Engineer: The surface this nanobody covers is one face of a helix, with neighboring strands and loops, on an rRNA small subunit methyltransferase F RNA-binding PUA-like domain-containing protein from the DPANN group.

The target is: MKKKLNRKEKRSMFLYIKERFGLGKEYFKDFDFFKTRKAIYITTKECLNSQLFKQAETAGIAFLRPNKVLKPTTNFLQLFGKHASKNVITLSREQAERFIRGEDLELDKIKKRGDWVEPGYVIVKYQEHILGCANFKEGVLKNMIAKSRRRHIKEL

The starting nanobody is: DVQLVESGGGSVQAGGSLRLSCAASGKDSTFIVMGWFRQAPGKEREGVAAGMVFDDGSYYADSVKGRFTVSLDNAENTVYLQMNSLKPEDTALYYCAASRRSSWSLSNPSDWNYWGQGTQVTVSS

Predicted starting complex, target first:
């Protein structure tokens, strides 16, 4: 069952996104949000207020998934990830190739001056490209790229 | 500023139940998580339970799983702790807490930005 996010829910979601990834709510000004049991979805304000919203099962795209904290989806990463300023790690080419293959990476060997990551979800980049998400735990970036998505990432 | 006010503490016989409430008020009372900690005499403050705005999952210390239930009322900005099957070892000062941090843990009180003054729960044999 789809439910439009109320003002308090949106404020809490935006607080998380700002605190975790440094993305202010200005990046989302043209959008609105609804929730199902599985995820928070992003959509246009027109779509949310239309008759299509009431009838369509998939009126928007998955944005964040509740999982102790809010896990970014592939859609979140592709649309907004390049603007993130917190909990972002940029890999070398060799490290990026290992990450794309599904390997976990030890943070102490990849962290550079100016990189700041906290336990939890981290956005992983190579140059300007968003490779995916990792879960930082005990000094290790745990690879969160889905197996099916890895098959679609052929080259850097 | 943000204020957390607990209520519902008291004395009860072992096996009994109590329900704690904590209302958040004040400017900018938006949080990522709300929850409960407790401190018994001579012991360190320990995390008890936590709930998030969007996650239907609740998080509990092992010592209270199955007996305590945390719930969050987003409309009232209120977190509850239903305590059933109470034991003498549950006797403690119970604190409401809230955090704006994206990384938090029941095992790390310093992750939590805001604290209530506490409400006493006493469980007699």
């Amino acid at each position: 069952m789809k439910k439009k996010l109320n003002r308090k829910e949106k404020r809490s979601m935006f607080l998380y996104i700002k605190e975790r990834f440094g993305l202010g709510k200005e990046y989302f000004k043209d959008f609105d949000f609804f929730k199902t049991r599985k995820a928070i979805y992003i959509t246009t304000k027109e779509c949310l207020n239309s008759q299509l919203f009431k009838q369509a099962e998939t009126a928007g795209i998955a944005f964040l998934r509740p999982n102790k904290v809010l896990k970014p989806t592939t859609n979140f990463l592709q649309l907004f990830g390049k603007h993130a300023s917190k909990n972002v790690i940029t890999l070398s080419r060799e490290q990026a190739e290992r990450f794309i293959r599904g390997e976990d990476l030890e943070l102490d060997k990849i962290k550079k001056r100016g990189d700041w990551v906290e336990p939890g979800y981290v956005i992983v980049k190579y140059q300007e490209h968003i490779l995916g998400c990792a879960n930082f735990k005990e000094g290790v970036l745990k690879n969160m790229i889905a197996k099916s998505r890895r098959r679609h990432i052929k080259e850097l | 500023d943000v204020q957390l006010v607990e209520s519902g503490g008291g004395s009860v016989q072992a096996g009994g139940s109590l329900r704690l409430s904590c209302a958040a008020s004040g400017k900018d009372s938006t949080f990522i998580v709300m929850g409960w900690f407790r401190q018994a005499p001579g012991k360190e403050r320990e995390g008890v339970a936590a709930g998030m705005v969007f996650d239907d999952g609740s998080y509990y210390a092992d010592s209270v799983k199955g007996r305590f239930t945390v719930s969050l009322d987003n409309a009232e900005n209120t977190v509850y702790l239903q305590m059933n099957s109470l034991k003498p070892e549950d006797t403690a000062l119970y604190y409401c807490a809230a955090s704006r941090r994206s990384s938090w843990s029941l095992s790390n009180p310093s992750d939590w930005n805001y604290w209530g003054q506490g409400t006493q729960v006493t469980v007699s044999s």

Analyst: Every structure and every shift in binding here comes from computation, not measurement. Numbering runs sequentially along each chain, without an antibody scheme.

Engineer: What does Ile32Thr + Ser102Phe do, in the binder's CDR1 and CDR3?

Analyst: Computed binding goes down sharply. Originally, Ile32 rests against target Leu15 and Tyr16, and Ser102 against target Tyr16, Glu19 and Arg20. The candidate has no reliable modelled placement, and neither edit can be blamed alone.

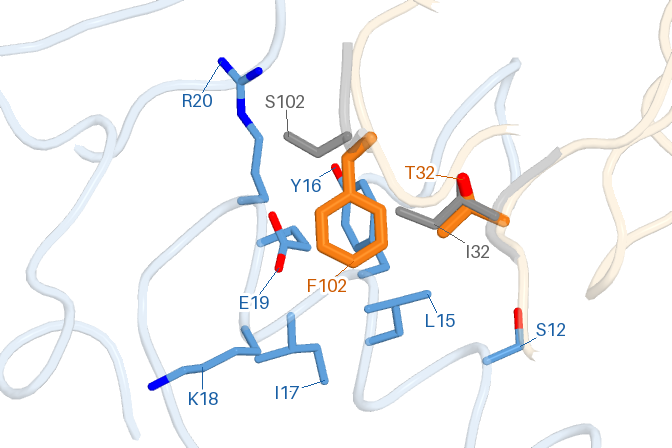
Ile32Thr + Ser102Phe is overlaid on the earlier pose near target Leu15, Tyr16 and Arg20, with old side chains gray, new ones orange and target residues blue. Throughout, dashed lines are the polar contacts of just the one model drawn; the description keeps to bonds found in a majority of the models.

Engineer: And Ser102Gln, on the starting design?

Analyst: It is predicted to bind far more weakly. Glutamine hydrogen-bonds to target Tyr16 and the Tyr121 backbone, but binder Thr30 and Ile32 both lose target Leu15. The longer side chain may shift the binder on the helix.

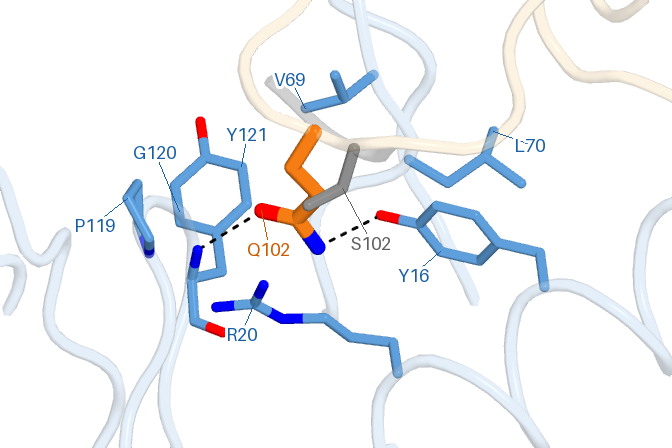
Ser102Gln appears near target Tyr16, Arg20 and Tyr121, with the old binder overlaid on the new pose.

Engineer: What about Trp104Met in CDR3?

Analyst: The predicted effect is strongly negative. Tryptophan lies against target Lys68, while the methionine candidate cannot be placed with confidence. A flat ring may matter beside that loop.

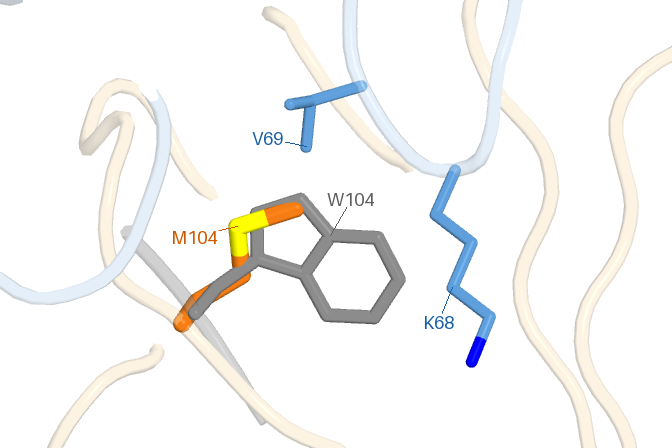
Trp104Met is shown with target Lys68 and Val69.

Engineer: How does Phe54Met in CDR2 fare?

Analyst: It is predicted to bind more tightly, becoming the best design so far. Methionine keeps target Ser12, Met13, Ile40 and Leu70 but gives up Leu5, Glu9 and Pro66. Binder Met52 loses its contacts, while binder Asp56 gains a salt bridge to target Lys35. A flexible chain may fit this largely hydrophobic patch better than a rigid ring.

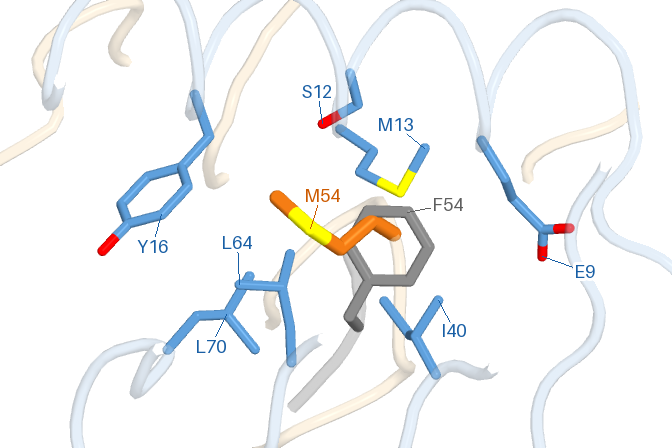
Phe54Met is shown with target Ser12, Met13, Ile40 and Leu70.

Engineer: With that kept, what does Met52Leu do in the same loop?

Analyst: Computed binding is about level, so Met52 stays. Methionine has no stable contact here, and leucine only grazes target Asn67 and Leu70. Binder Tyr59 loses its hydrogen bond to the target's Lys68 backbone without evident cost.

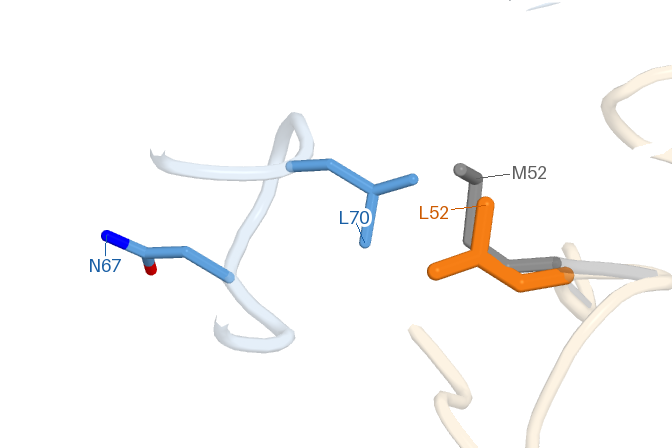
Met52Leu appears beside target Asn67 and Leu70.

Engineer: What about Phe31Tyr + Ser102His, in CDR1 and CDR3?

Analyst: The pair is expected to hurt badly. Tyr31 keeps a backbone hydrogen bond to target Ser12 and adds a hydrogen bond to Lys8. His102 keeps serine's neighbors and hydrogen-bonds to target Glu118. These added contacts do not explain the drop.

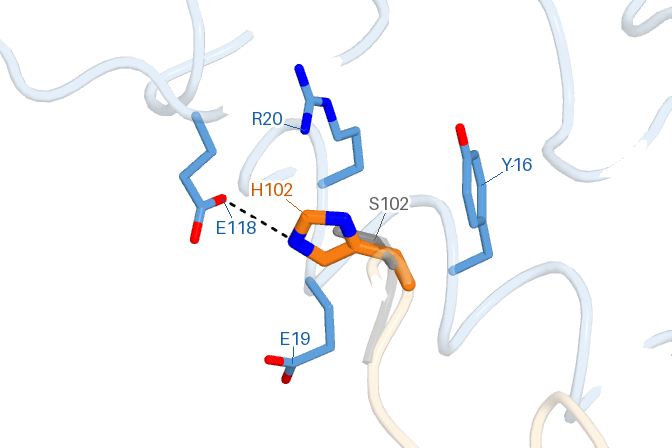
Ser102His is shown with target Tyr16, Glu19, Arg20 and Glu118.

Engineer: And Asp55Tyr in CDR2?

Analyst: Computed binding goes up, and the edit carries forward. Aspartate only skims target Lys35, Pro66 and Leu70. Tyrosine settles against target Lys35, Ile40 and Pro66 and hydrogen-bonds to the backbone of Thr36 and Arg37. Its ring probably covers nonpolar surface while holding the hydroxyl within reach of that backbone.

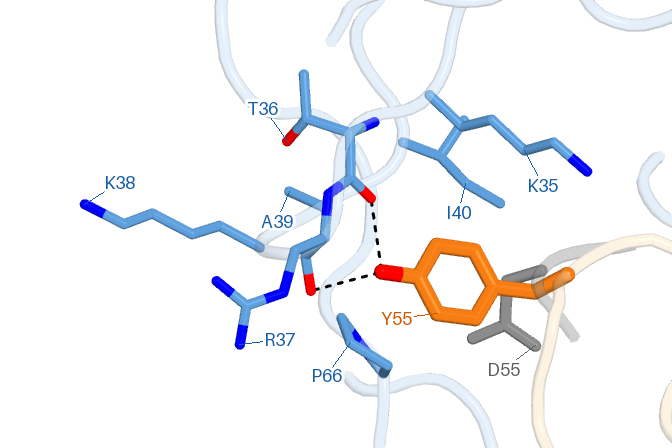
Asp55Tyr appears among target Lys35, Thr36, Arg37, Ile40 and Pro66.

Engineer: What does nearby Val53Ile do?

Analyst: The predicted effect is neutral, and valine stays. Both side chains touch target Ser12, so the extra carbon finds no new partner.

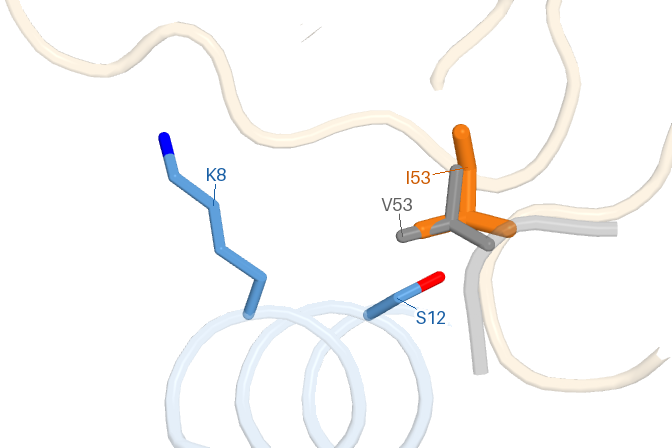
Val53Ile is shown with target Lys8 and Ser12.

Engineer: How about Phe31Tyr alone?

Analyst: Computed binding hardly moves, and the edit is dropped. The bond to target Ser12 persists, as it uses the binder's backbone. This points to His102 as the likely problem in the earlier pair, although the background now includes Tyr55.

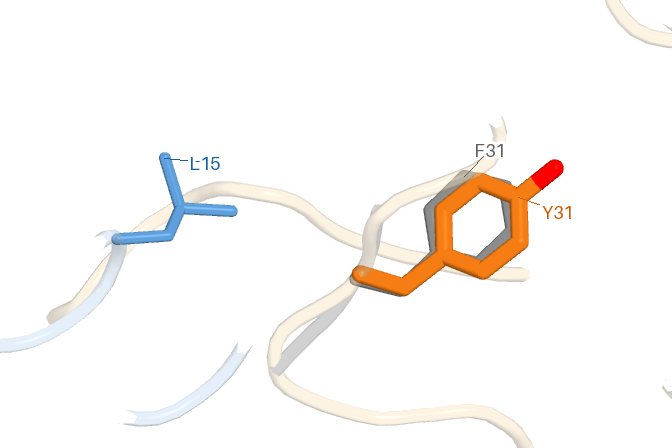
Phe31Tyr appears beside target Leu15.

Engineer: And Asp56Glu in CDR2?

Analyst: It is predicted to bind about equally, so aspartate remains. Asp56 pairs with target Lys35 but sits near the negative target Glu9, while glutamate makes no lasting contact. Losing an attraction and a repulsion together may cancel out.

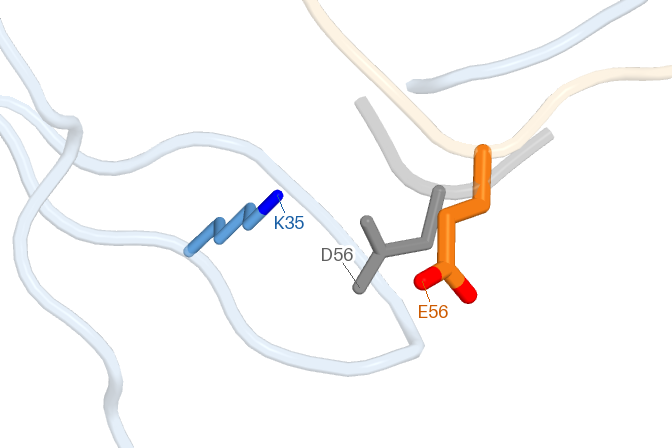
Asp56Glu is shown with target Lys35.

Engineer: What happens with Tyr55Glu?

Analyst: It is predicted to diminish binding greatly. Of tyrosine's partners, glutamate retains only target Pro66, and binder Tyr59 loses a hydrogen bond to the target's Asn67 backbone. Despite target Lys35 nearby, an acid seems a poor substitute for the ring.

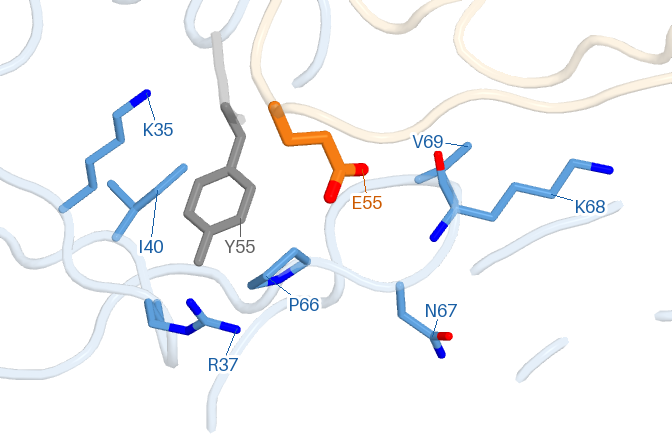
Tyr55Glu appears near target Lys35, Arg37, Ile40 and Pro66.

Engineer: And Trp104Tyr?

Analyst: It is expected neither to help nor to hurt, and is not kept. Tryptophan by now just brushes target Lys68 and Val69; tyrosine hydrogen-bonds to the former's backbone and leans on the latter. Given the methionine result, an aromatic ring may be what counts.

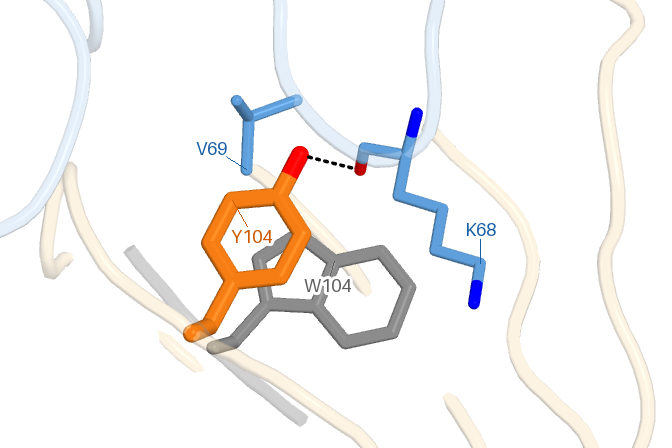
Trp104Tyr is shown with target Lys68 and Val69.

Engineer: What about Gly57Thr + Ser103Phe, in CDR2 and CDR3?

Analyst: This candidate is predicted to boost binding and becomes the best design so far. Thr57 grazes target Pro66, where glycine has no regular partner. Ser103 only skims target Arg20 and Pro119, whereas Phe103 lies against Glu118 and Pro119. Binder Met52 also gains target Leu70. Aromatic rings often pack well against proline, but neither edit is tested alone.

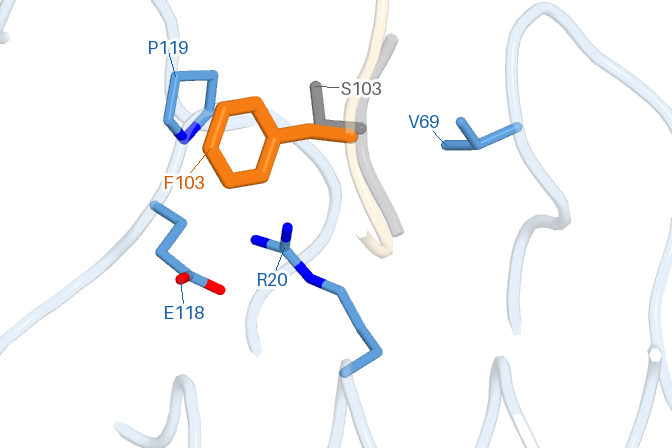
Ser103Phe appears with target Arg20, Val69, Glu118 and Pro119.

Engineer: From there, what does Met52Leu + Tyr59Gln do in CDR2?

Analyst: Computed binding holds steady, and neither edit is kept. Leucine loosens the contact with target Leu70. Glutamine preserves the packing and backbone hydrogen bond at target Lys68 but loses the bond to Asn67, which suggests the ring is dispensable here.

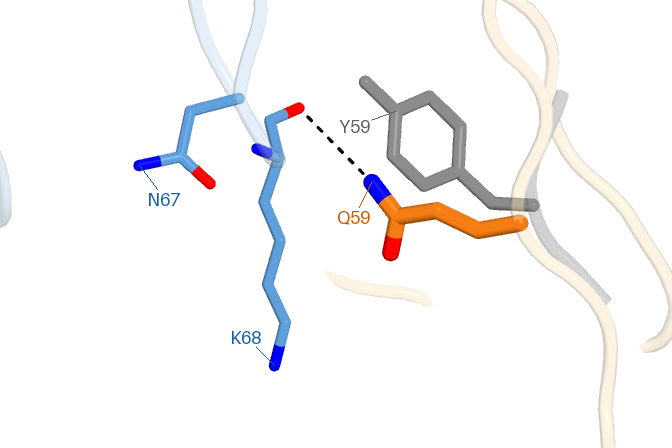
Tyr59Gln is shown with target Asn67 and Lys68.

Engineer: And Met52Leu + Asn113Ser?

Analyst: The predicted effect is negligible, so the design stays as it is. Leucine again only brushes target Leu70, and binder position 113, in CDR3, makes no consistent contact with either side chain.

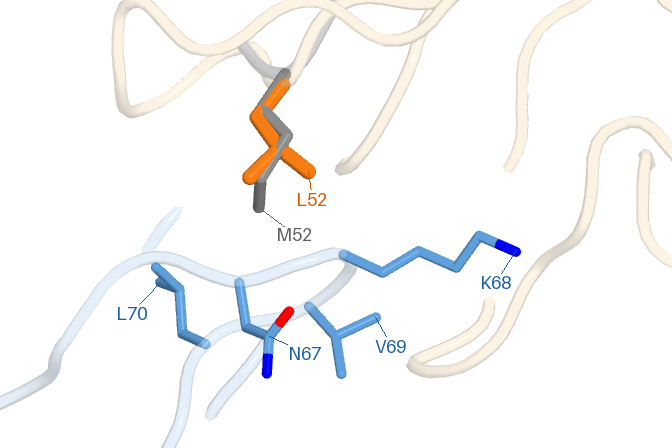
Met52Leu appears near target Asn67, Lys68, Val69 and Leu70.

Engineer: How does Tyr55Ser + Ser102Met fare?

Analyst: Computed binding goes down steeply. The edits remove the ring lying against target Lys35, Ile40 and Pro66, and the serine now hydrogen-bonded to target Arg20. Either loss could matter, but there is no trustworthy pose to show the new contacts.

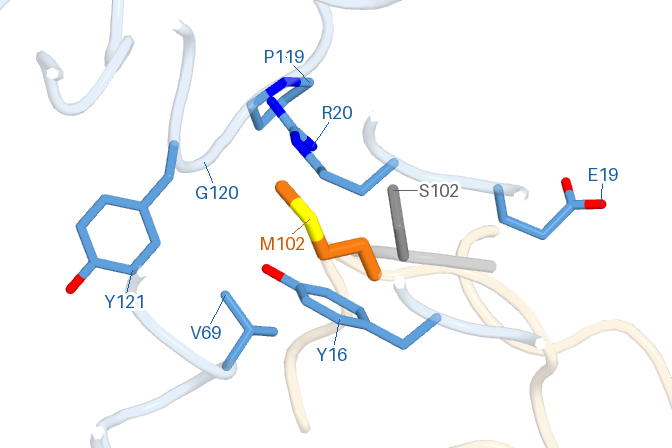
Ser102Met is overlaid on the earlier pose near target Tyr16, Glu19 and Arg20.

Engineer: Which design is best overall?

Analyst: It carries Phe54Met + Asp55Tyr + Gly57Thr + Ser103Phe and is predicted to bind far more tightly than the start, with a confidently modelled interface.

Its sequence is: DVQLVESGGGSVQAGGSLRLSCAASGKDSTFIVMGWFRQAPGKEREGVAAGMVMYDTSYYADSVKGRFTVSLDNAENTVYLQMNSLKPEDTALYYCAASRRSFWSLSNPSDWNYWGQGTQVTVSS

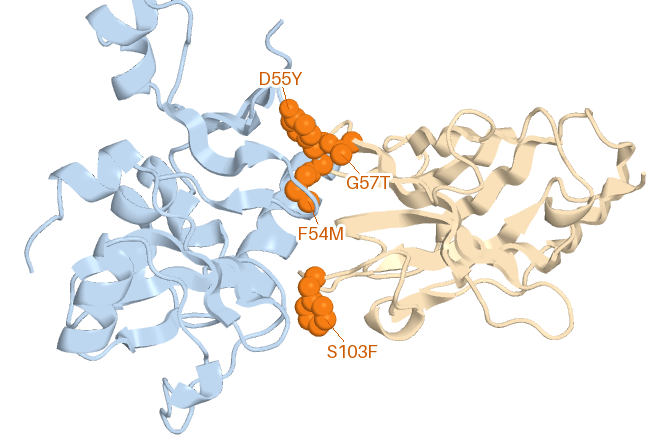
The final complex shows the target in pale blue and the binder in pale orange, with changed side chains as orange spheres.

Engineer: What does this target want from a binder?

Analyst: In CDR2, the predictions favor flexible, hydrophobic Met54 against target Met13 and Leu70, and Tyr55, which both packs and hydrogen-bonds along the target's Lys35 strand. In CDR3, they favor small Ser102 against the helix and an aromatic at 104, with Phe103 over target Pro119 supported only together with Thr57. Binder Thr30, Phe31 and Ile32 line the helix, while binder Tyr59 hydrogen-bonds to the target's Lys68 loop.

They argue against an acid at binder position 55, methionine at 104 and enlarging 102. Every candidate with a bigger residue at 102 is predicted to bind far more weakly, even when it gains hydrogen bonds.